# Side-chain swaps in a nanobody against a flavodoxin family protein

A protein surface rich in charged and amide side chains poses a chemical problem for a binder. These groups are already well solvated, so whatever covers them must compensate for the water it displaces. The target here, a flavodoxin family protein from Sutterellaceae, presented such a site, with arginine, glutamine and glutamate on a helix beside a stretch of β-strand. The binder was a 126-residue nanobody.

Target sequence: MKITVLMGSPFMDGNNDKMVRAFIRGAQEAGHEVVRFNVTDMNIEPCTKDYFDKIAKNDGSADTDDMKKILSSILESSVVVFSTPLYYYGMTAQLKAVLDHFNSKRELLMKKPIAAILLANCGGSAPWSMNGIVIHFDCICRFLHWRDGGHALAYGLAEHSIESTGALDQAYQLGLNAAAQVR

Starting nanobody: QVQLQESGGGLVQAGGSLRLSCAASGNTFDILLMGWYRQAPGKERELVASIDSDGYTNYADSVKGRFTISRDNAKNTVYLQMNSLKPEDTAVYYCAAPTLARASGGSGIFKTKAYWGQGTQVTVSS

Predicted starting complex, target first:
């Protein structure tokens, strides 16, 4: 099956990249096709009044070519992965901008049977640190009628290597078992 | 641009051992993961074992404790030591190098791609 990964970190070789690579390894070993989008390398701006004016025209002019590629990949996928470090207790601004552009295909996205997966990491060790992003992810899934396919959450990375946390194995297992999350 | 060559298959009695080798040649710079898959007649291809460049391994439940994957990074070669072989292990064994390749059509887009060997037959007689 096809899987879309939205990698929201501005650091292409950091902890978030490691989690995405572990997920992709599991997914490839299970025979899935993965398309990875490093969204910070793409031309996707916050939604403006001009964006909404273009939405009202309903002529396909609202989304950039880069956003069209992301939306096409999602609409061909059974699993969508949101991968992000915790930037001020939420997604990176770059990943959030991608999500805001789901508006252009909202009804098609809501009708697609998708399982969504969250990969997140943070520097802090407090168990509440990820509460906000997990609740936000839950709200997105509920709104889009997408199944919550699971999370891999890495805490304490200011003090510990990600390799010592078990999060890479969790991400790997989510990739390996992704088909079980789809209805 | 990447070629995978398997060797070491053959016929062996149940309880015996075999060692498979897979050598990668060509442009191998981006190959960080290599593995073995097998396909028995009438069945889907399944993962047997994998190893990345850091030595992290994974095994199918059916082979844990009997098979060992190892890697020689200097030779771009992986090995599968198969011990305590059972008739159920009879299959064509394929070496694979899954990778993440840059996709056409813009920056920041990557797709999974896999390089495959031609396969080597392993037959375990009872």
């Amino acid at each position: 099956m096809k899987i879309t990964v939205l990698m929201g970190s501005p650091f292409m070789d950091g902890n978030n990249d490691k989690m995405v690579r572990a997920f992709i390894r599991g997914a490839q070993e299970a025979g899935h096709e993965v398309v990875r989008f490093n969204v910070t390398d793409m031309n996707i701006e916050p939604c403006t009044k001009d964006y909404f004016d273009k939405i009202a025209k309903n002529d396909g002019s609202a989304d950039t070519d880069d956003m069209k590629k992301i939306l096409s990949s999602i609409l061909e996928s059974s699993v969508v992965v949101f991968s992000t470090p915790l930037y001020y207790y939420g997604m990176t601004a770059q990943l959030k901008a991608v999500l805001d552009h789901f508006n252009s295909k909202r009804e098609l996205l809501m009708k697609k049977p998708i399982a969504a997966i969250l990969l997140a990491n943070c520097g802090g060790s407090a168990p509440w640190s990820m509460n906000g992003i997990v609740i936000h992810f839950d709200c997105i899934c509920r709104f889009l009628h997408w199944r919550d396919g699971g999370h891999a959450l890495a805490y304490g990375l200011a003090e510990h290597s990600i390799e010592s946390t078990g999060a890479l194995d969790q991400a790997y297992q989510l990739g390996l078992n992704a088909a079980a999350q789809v209805r | 641009q990447v070629q995978l060559q398997e060797s070491g298959g053959g016929l062996v009695q149940a309880g015996g051992s075999l060692r498979l080798s897979c050598a990668a040649s060509g442009n191998t710079f981006d190959i960080l993961l290599m593995g073995w898959y097998r396909q028995a007649p009438g069945k889907e291809r399944e993962l047997v074992a994998s190893i990345d460049s850091d030595g992290y391994t994974n095994y199918a439940d059916s082979v844990k404790g009997r098979f060992t994957i190892s890697r020689d990074n200097a030779k771009n070669t992986v090995y599968l030591q198969m011990n305590s072989l059972k008739p159920e292990d009879t299959a064509v064994y394929y070496c694979a190098a899954p990778t993440l390749a840059r996709a056409s059509g813009g920056s920041g887009i990557f797709k999974t791609k896999a390089y495959w060997g031609q396969g080597t037959q392993v037959t375990v007689s009872s």

Residues are numbered sequentially along each chain, not by an antibody scheme. All structures and outcomes were computed, and none was measured at the bench.

In the starting model, the nanobody's Leu33, Ser50, Asp52 and Tyr56 gathered around target Arg25, while its CDR3 loop crossed target Gln28 and ran along the strand from Val34 to Asn38. Every swap was made in the nanobody, and each mutant was compared with the best design up to that point, called the working design.

## Thr99 to Ser

The Thr99 to Ser mutant looked, in prediction, like a worse binder than the working design and was set aside. Thr99 had hydrogen-bonded to target Gln28 through its backbone, which serine shares, yet the mutant could not be placed reliably on the target. Threonine's β-branch may have helped hold the loop in shape.

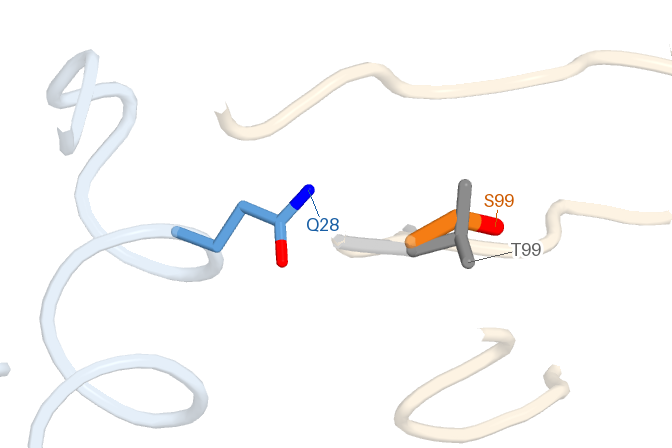
Thr99 to Ser beside target Gln28, with the old side chain in gray, the new one in orange and target residues in blue. Dashes in these pictures mark polar contacts in a single prediction; only those that persist from model to model count as bonds in the text.

## Ile51 to Leu and Ser107 to Ile

Grafting Ile51 to Leu and Ser107 to Ile onto the working design loosened its predicted grip, and neither was kept. Ile51 had only grazed target Arg25, and Ser107 had only grazed target Asp41 and Met42. Such faint contacts did not explain why the modelled complex became uncertain.

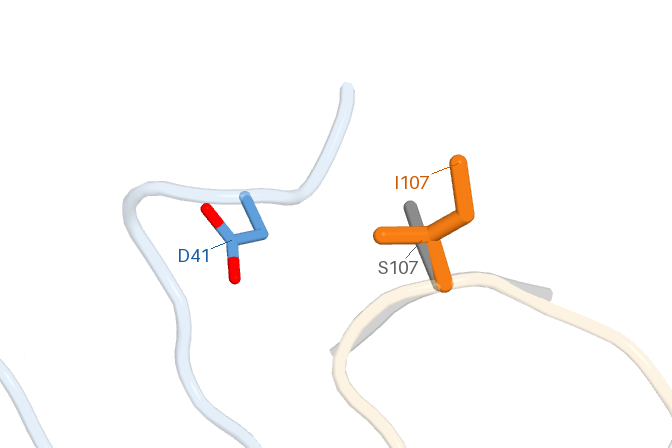
Ser107 to Ile, shown with target Asp41.

## Phe110 to Lys

The Phe110 to Lys mutant was expected to show weaker binding and was discarded. Phe110 had made a main-chain hydrogen bond with the backbone of target Arg36 and rested against target Asn38. No dependable binding mode emerged with lysine, which removed a flat, rigid surface and may have brought an unwelcome positive charge near that arginine.

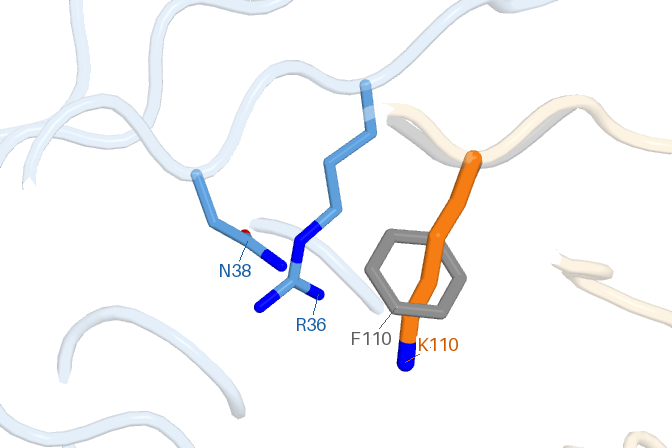
Phe110 to Lys, shown with target Arg36 and Asn38.

## Gly108 to Lys

Swapping Gly108 to Lys made the nanobody a poorer predicted binder, so glycine stayed. Its backbone had been hydrogen-bonded to that of target Asn38, whereas the mutant had no well-defined position. Glycine permits close approaches and backbone angles that other residues resist, and either property might have mattered.

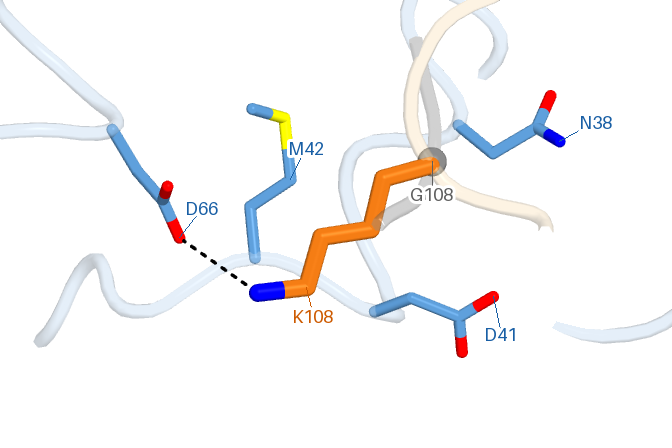
Gly108 to Lys, shown with target Asn38, Asp41, Met42 and Asp66.

## Leu33 to Glu

The Leu33 to Glu mutant appeared worse in the calculation and was dropped. Leu33, in CDR1, had lain against target Arg25. Glutamate could in principle pair with arginine, but no convincing complex resulted. The position probably needed a nonpolar surface, and target Glu29, a helical turn away, may have repelled the new charge.

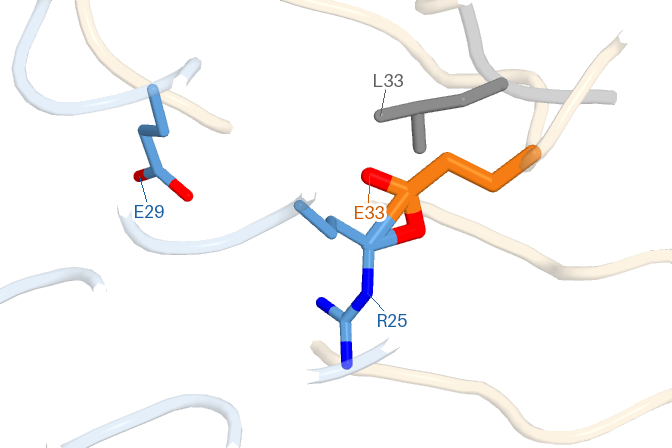
Leu33 to Glu, shown with target Arg25 and Glu29.

## Ser50 to Arg

Introducing Ser50 to Arg weakened the modelled hold on the target, and serine was retained. Its small hydroxyl had hydrogen-bonded to both target Arg25 and Glu29. With arginine the docking became uncertain, plausibly because a long, charged side chain could not fit between those partners.

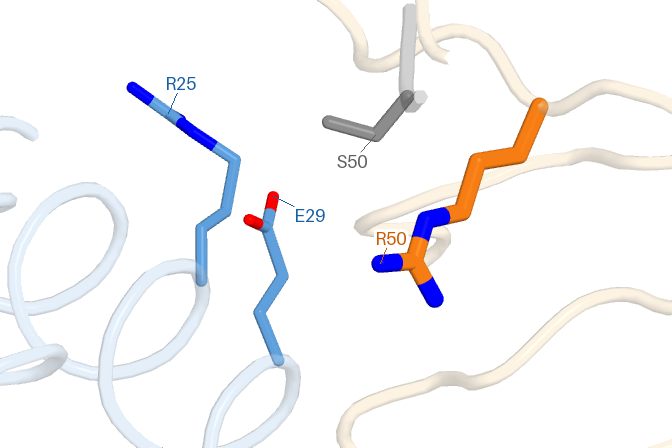
Ser50 to Arg, shown with target Arg25 and Glu29.

## Leu100 to Phe and Gly105 to Thr

The mutant combining Leu100 to Phe with Gly105 to Thr was predicted to bind more weakly and went no further. Leu100 had leaned on target Ile24, and the Gly105 backbone had hydrogen-bonded to target Lys69. Either crowding by the ring or the loss of glycine's flexibility could have left the mutant without a settled position.

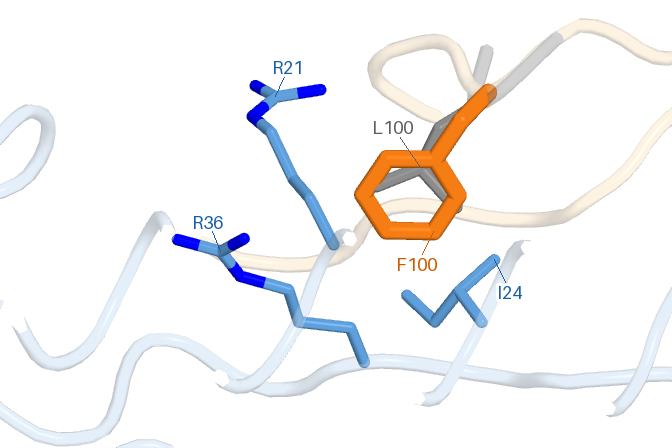
Leu100 to Phe, shown with target Arg21, Ile24 and Arg36.

## Gly108 to Leu

Gly108 to Leu made the nanobody bind worse in the model and was rejected. The backbone pairing with target Asn38 again gave way to an ill-defined complex. Because neutral leucine fared poorly as lysine had, the difficulty seemed to lie in having a bulky side chain here, whatever its charge.

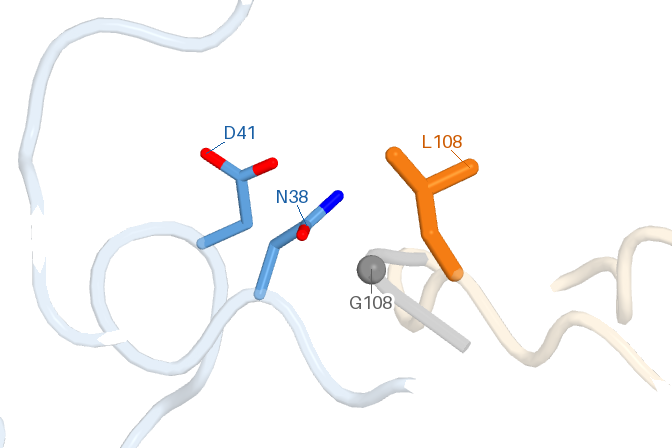
Gly108 to Leu, shown with target Asn38 and Asp41.

## Gly108 to Arg and Lys111 to His

With Gly108 to Arg and Lys111 to His, the mutant looked like a worse predicted binder, and both swaps were abandoned. The original residues had met target Asn38 and Val35, respectively, but their replacements could not be located with confidence. This agreed with the other swaps at position 108, although histidine may have contributed.

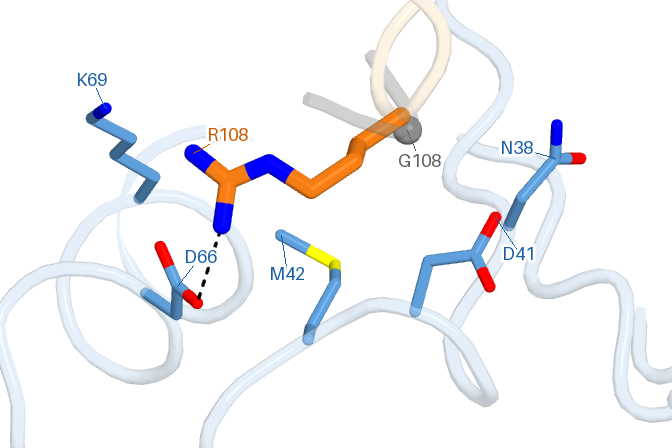
Gly108 to Arg, shown with target Asn38, Asp41, Met42, Asp66 and Lys69.

## Pro98 to Phe

Grafting Pro98 to Phe onto the working design improved its predicted grip, and the mutant took its place. Both residues sat against target Gln28, but the aromatic ring presumably offered the glutamine a broader surface. Elsewhere, the nanobody's Leu32 came into light contact with target Arg21 and Ile24, and its Ser50 settled against target Glu29. The backbone bond from Tyr56 to target Arg25 was lost.

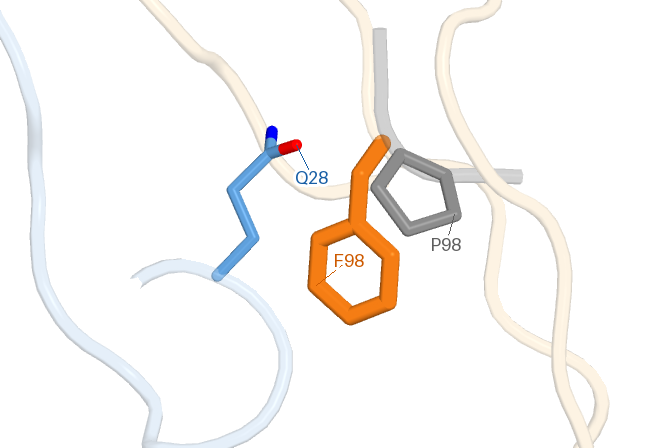
Pro98 to Phe, shown with target Gln28.

## Leu33 to Phe and Phe110 to Tyr

The mutant carrying Leu33 to Phe and Phe110 to Tyr was expected to bind more strongly and became the working design. Leu33 had by now touched target Arg25 and Glu29, and Phe33 reached Gln28 as well. Tyr110 preserved the contacts with target Arg36 and Asn38. Hydrogen bonds to target Arg25 returned from Ser50 and the Tyr56 backbone, while Ser50 lost its close fit against target Glu29, and Asn58 its bond to target Tyr172.

The wider reach of Phe33 offered a plausible explanation, but neither swap was tested alone.

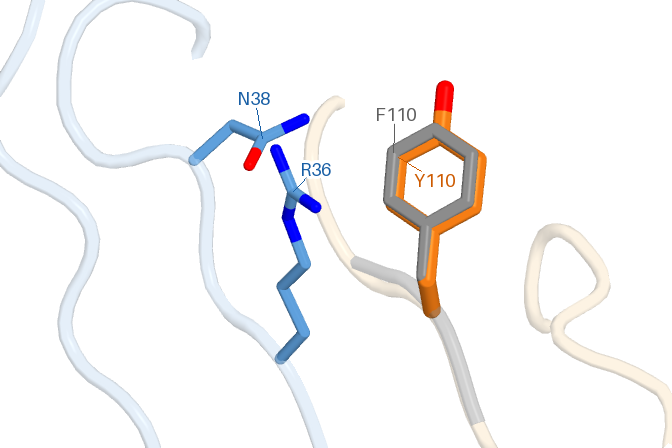
Phe110 to Tyr, shown with target Arg36 and Asn38.

## Leu32 to Trp

Leu32 to Trp made the nanobody a better predicted binder and was carried forward. Leucine had merely brushed target Arg21, Ile24 and Gln28, whereas tryptophan lay against all of these and Arg25. The large indole probably suited this patch because it could cover both isoleucine and the hydrocarbon stems of the arginines. The nanobody's Asn58 regained contact with target Tyr172, while its Leu100 lost contact with target Ile24.

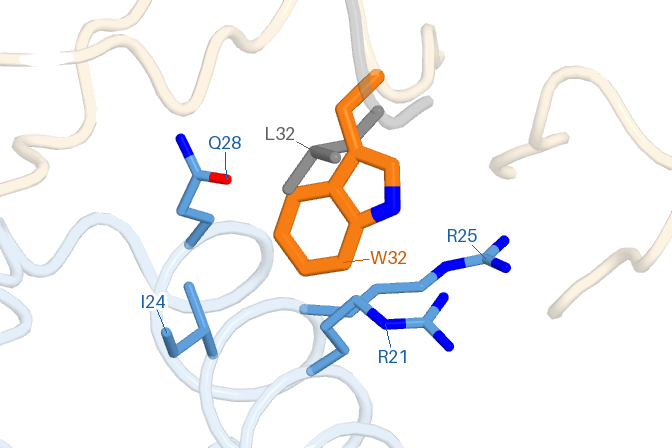
Leu32 to Trp, shown with target Arg21, Ile24, Arg25 and Gln28.

## Ser50 to Glu and Gly105 to Lys

The Ser50 to Glu and Gly105 to Lys mutant looked far worse in prediction and was discarded. Ser50 had bridged target Arg25 and Glu29, and the Gly105 backbone had engaged target Lys69, but the mutant found no reliable placement. Each swap added bulk and a charge matching that of a former partner. Both positions had also fared poorly with other larger residues, suggesting a need for small ones, though the blame could not be divided.

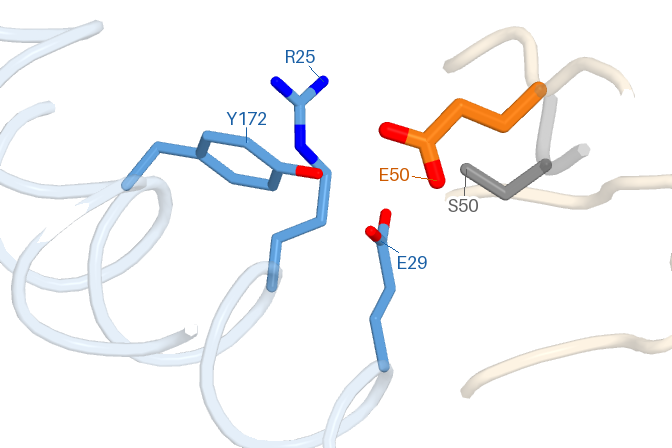
Ser50 to Glu, shown with target Arg25, Glu29 and Tyr172.

## Ser53 to Thr and Tyr56 to Arg

Adding Ser53 to Thr and Tyr56 to Arg tightened the computed grip, and both entered the working design. Position 53 had no persistent target contact before or after, and Arg56 kept the backbone hydrogen bond to target Arg25. Trp32 no longer lay as closely against target Gln28. These contacts did not account for the gain, and neither swap could be credited separately.

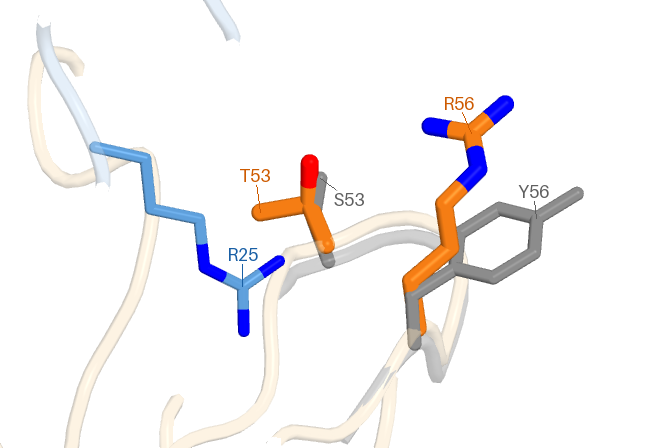
Tyr56 to Arg and Ser53 to Thr, shown with target Arg25.

## Phe33 to Lys and Lys111 to Met

The mutant with Phe33 to Lys and Lys111 to Met was predicted to show far weaker binding and was not kept. Phe33 had covered target Arg25, Gln28 and Glu29, and Lys111 had rested on target Val35. The mutant yielded no trustworthy complex. Together with the earlier glutamate, this suggested that position 33 disfavored either charge, although Met111 may have shared responsibility.

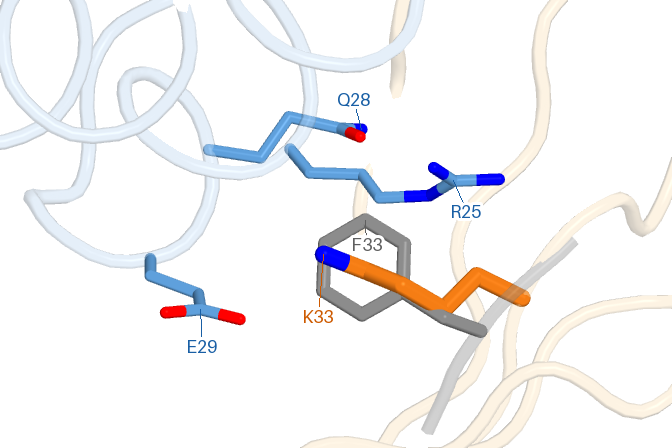
Phe33 to Lys, shown with target Arg25, Gln28 and Glu29.

## The resulting design

The best design overall carried Trp32, Phe33, Thr53, Arg56, Phe98 and Tyr110. It was predicted to bind far better than the starting nanobody, with a confidently modelled interface.

Final nanobody: QVQLQESGGGLVQAGGSLRLSCAASGNTFDIWFMGWYRQAPGKERELVASIDTDGRTNYADSVKGRFTISRDNAKNTVYLQMNSLKPEDTAVYYCAAFTLARASGGSGIYKTKAYWGQGTQVTVSS

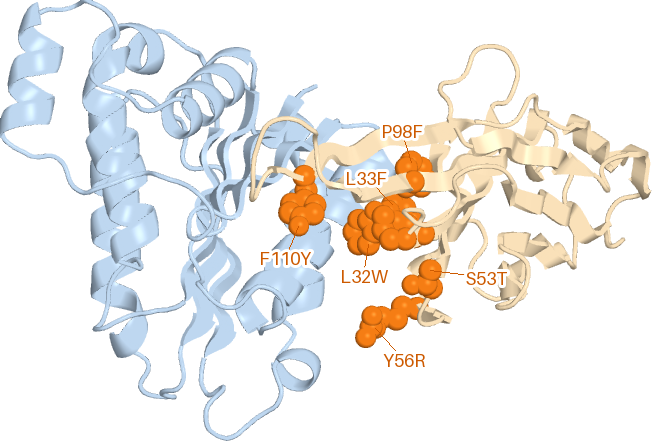
The whole final complex, with the target in pale blue, the nanobody in pale orange and the side chains that differ from the start as orange spheres.

## What the target wanted from a binder

The predictions favored aromatic cover for the target helix from Arg21 to Glu29. The nanobody's Trp32 and Phe98 were each supported by a single swap, and Phe33 as part of a pair. Beside these rings, the preferred designs kept a small hydroxyl at position 50 between target Arg25 and Glu29, and an untested salt bridge from Asp52 to target Arg25.

Along the target strand, they retained the backbone pairing of nanobody residues 108, 110 and 112, with glycine at 108 and an aromatic ring at 110. Threonine was preferred to serine at 99 and, less certainly, glycine was preferred at 105. The predictions argued against charge at 33, lysine at 110, long charged side chains at 50 and bulk at 108. Though the site was rich in charges, they favored covering it with rings and preserving its hydrogen bonds over adding charged partners at these positions.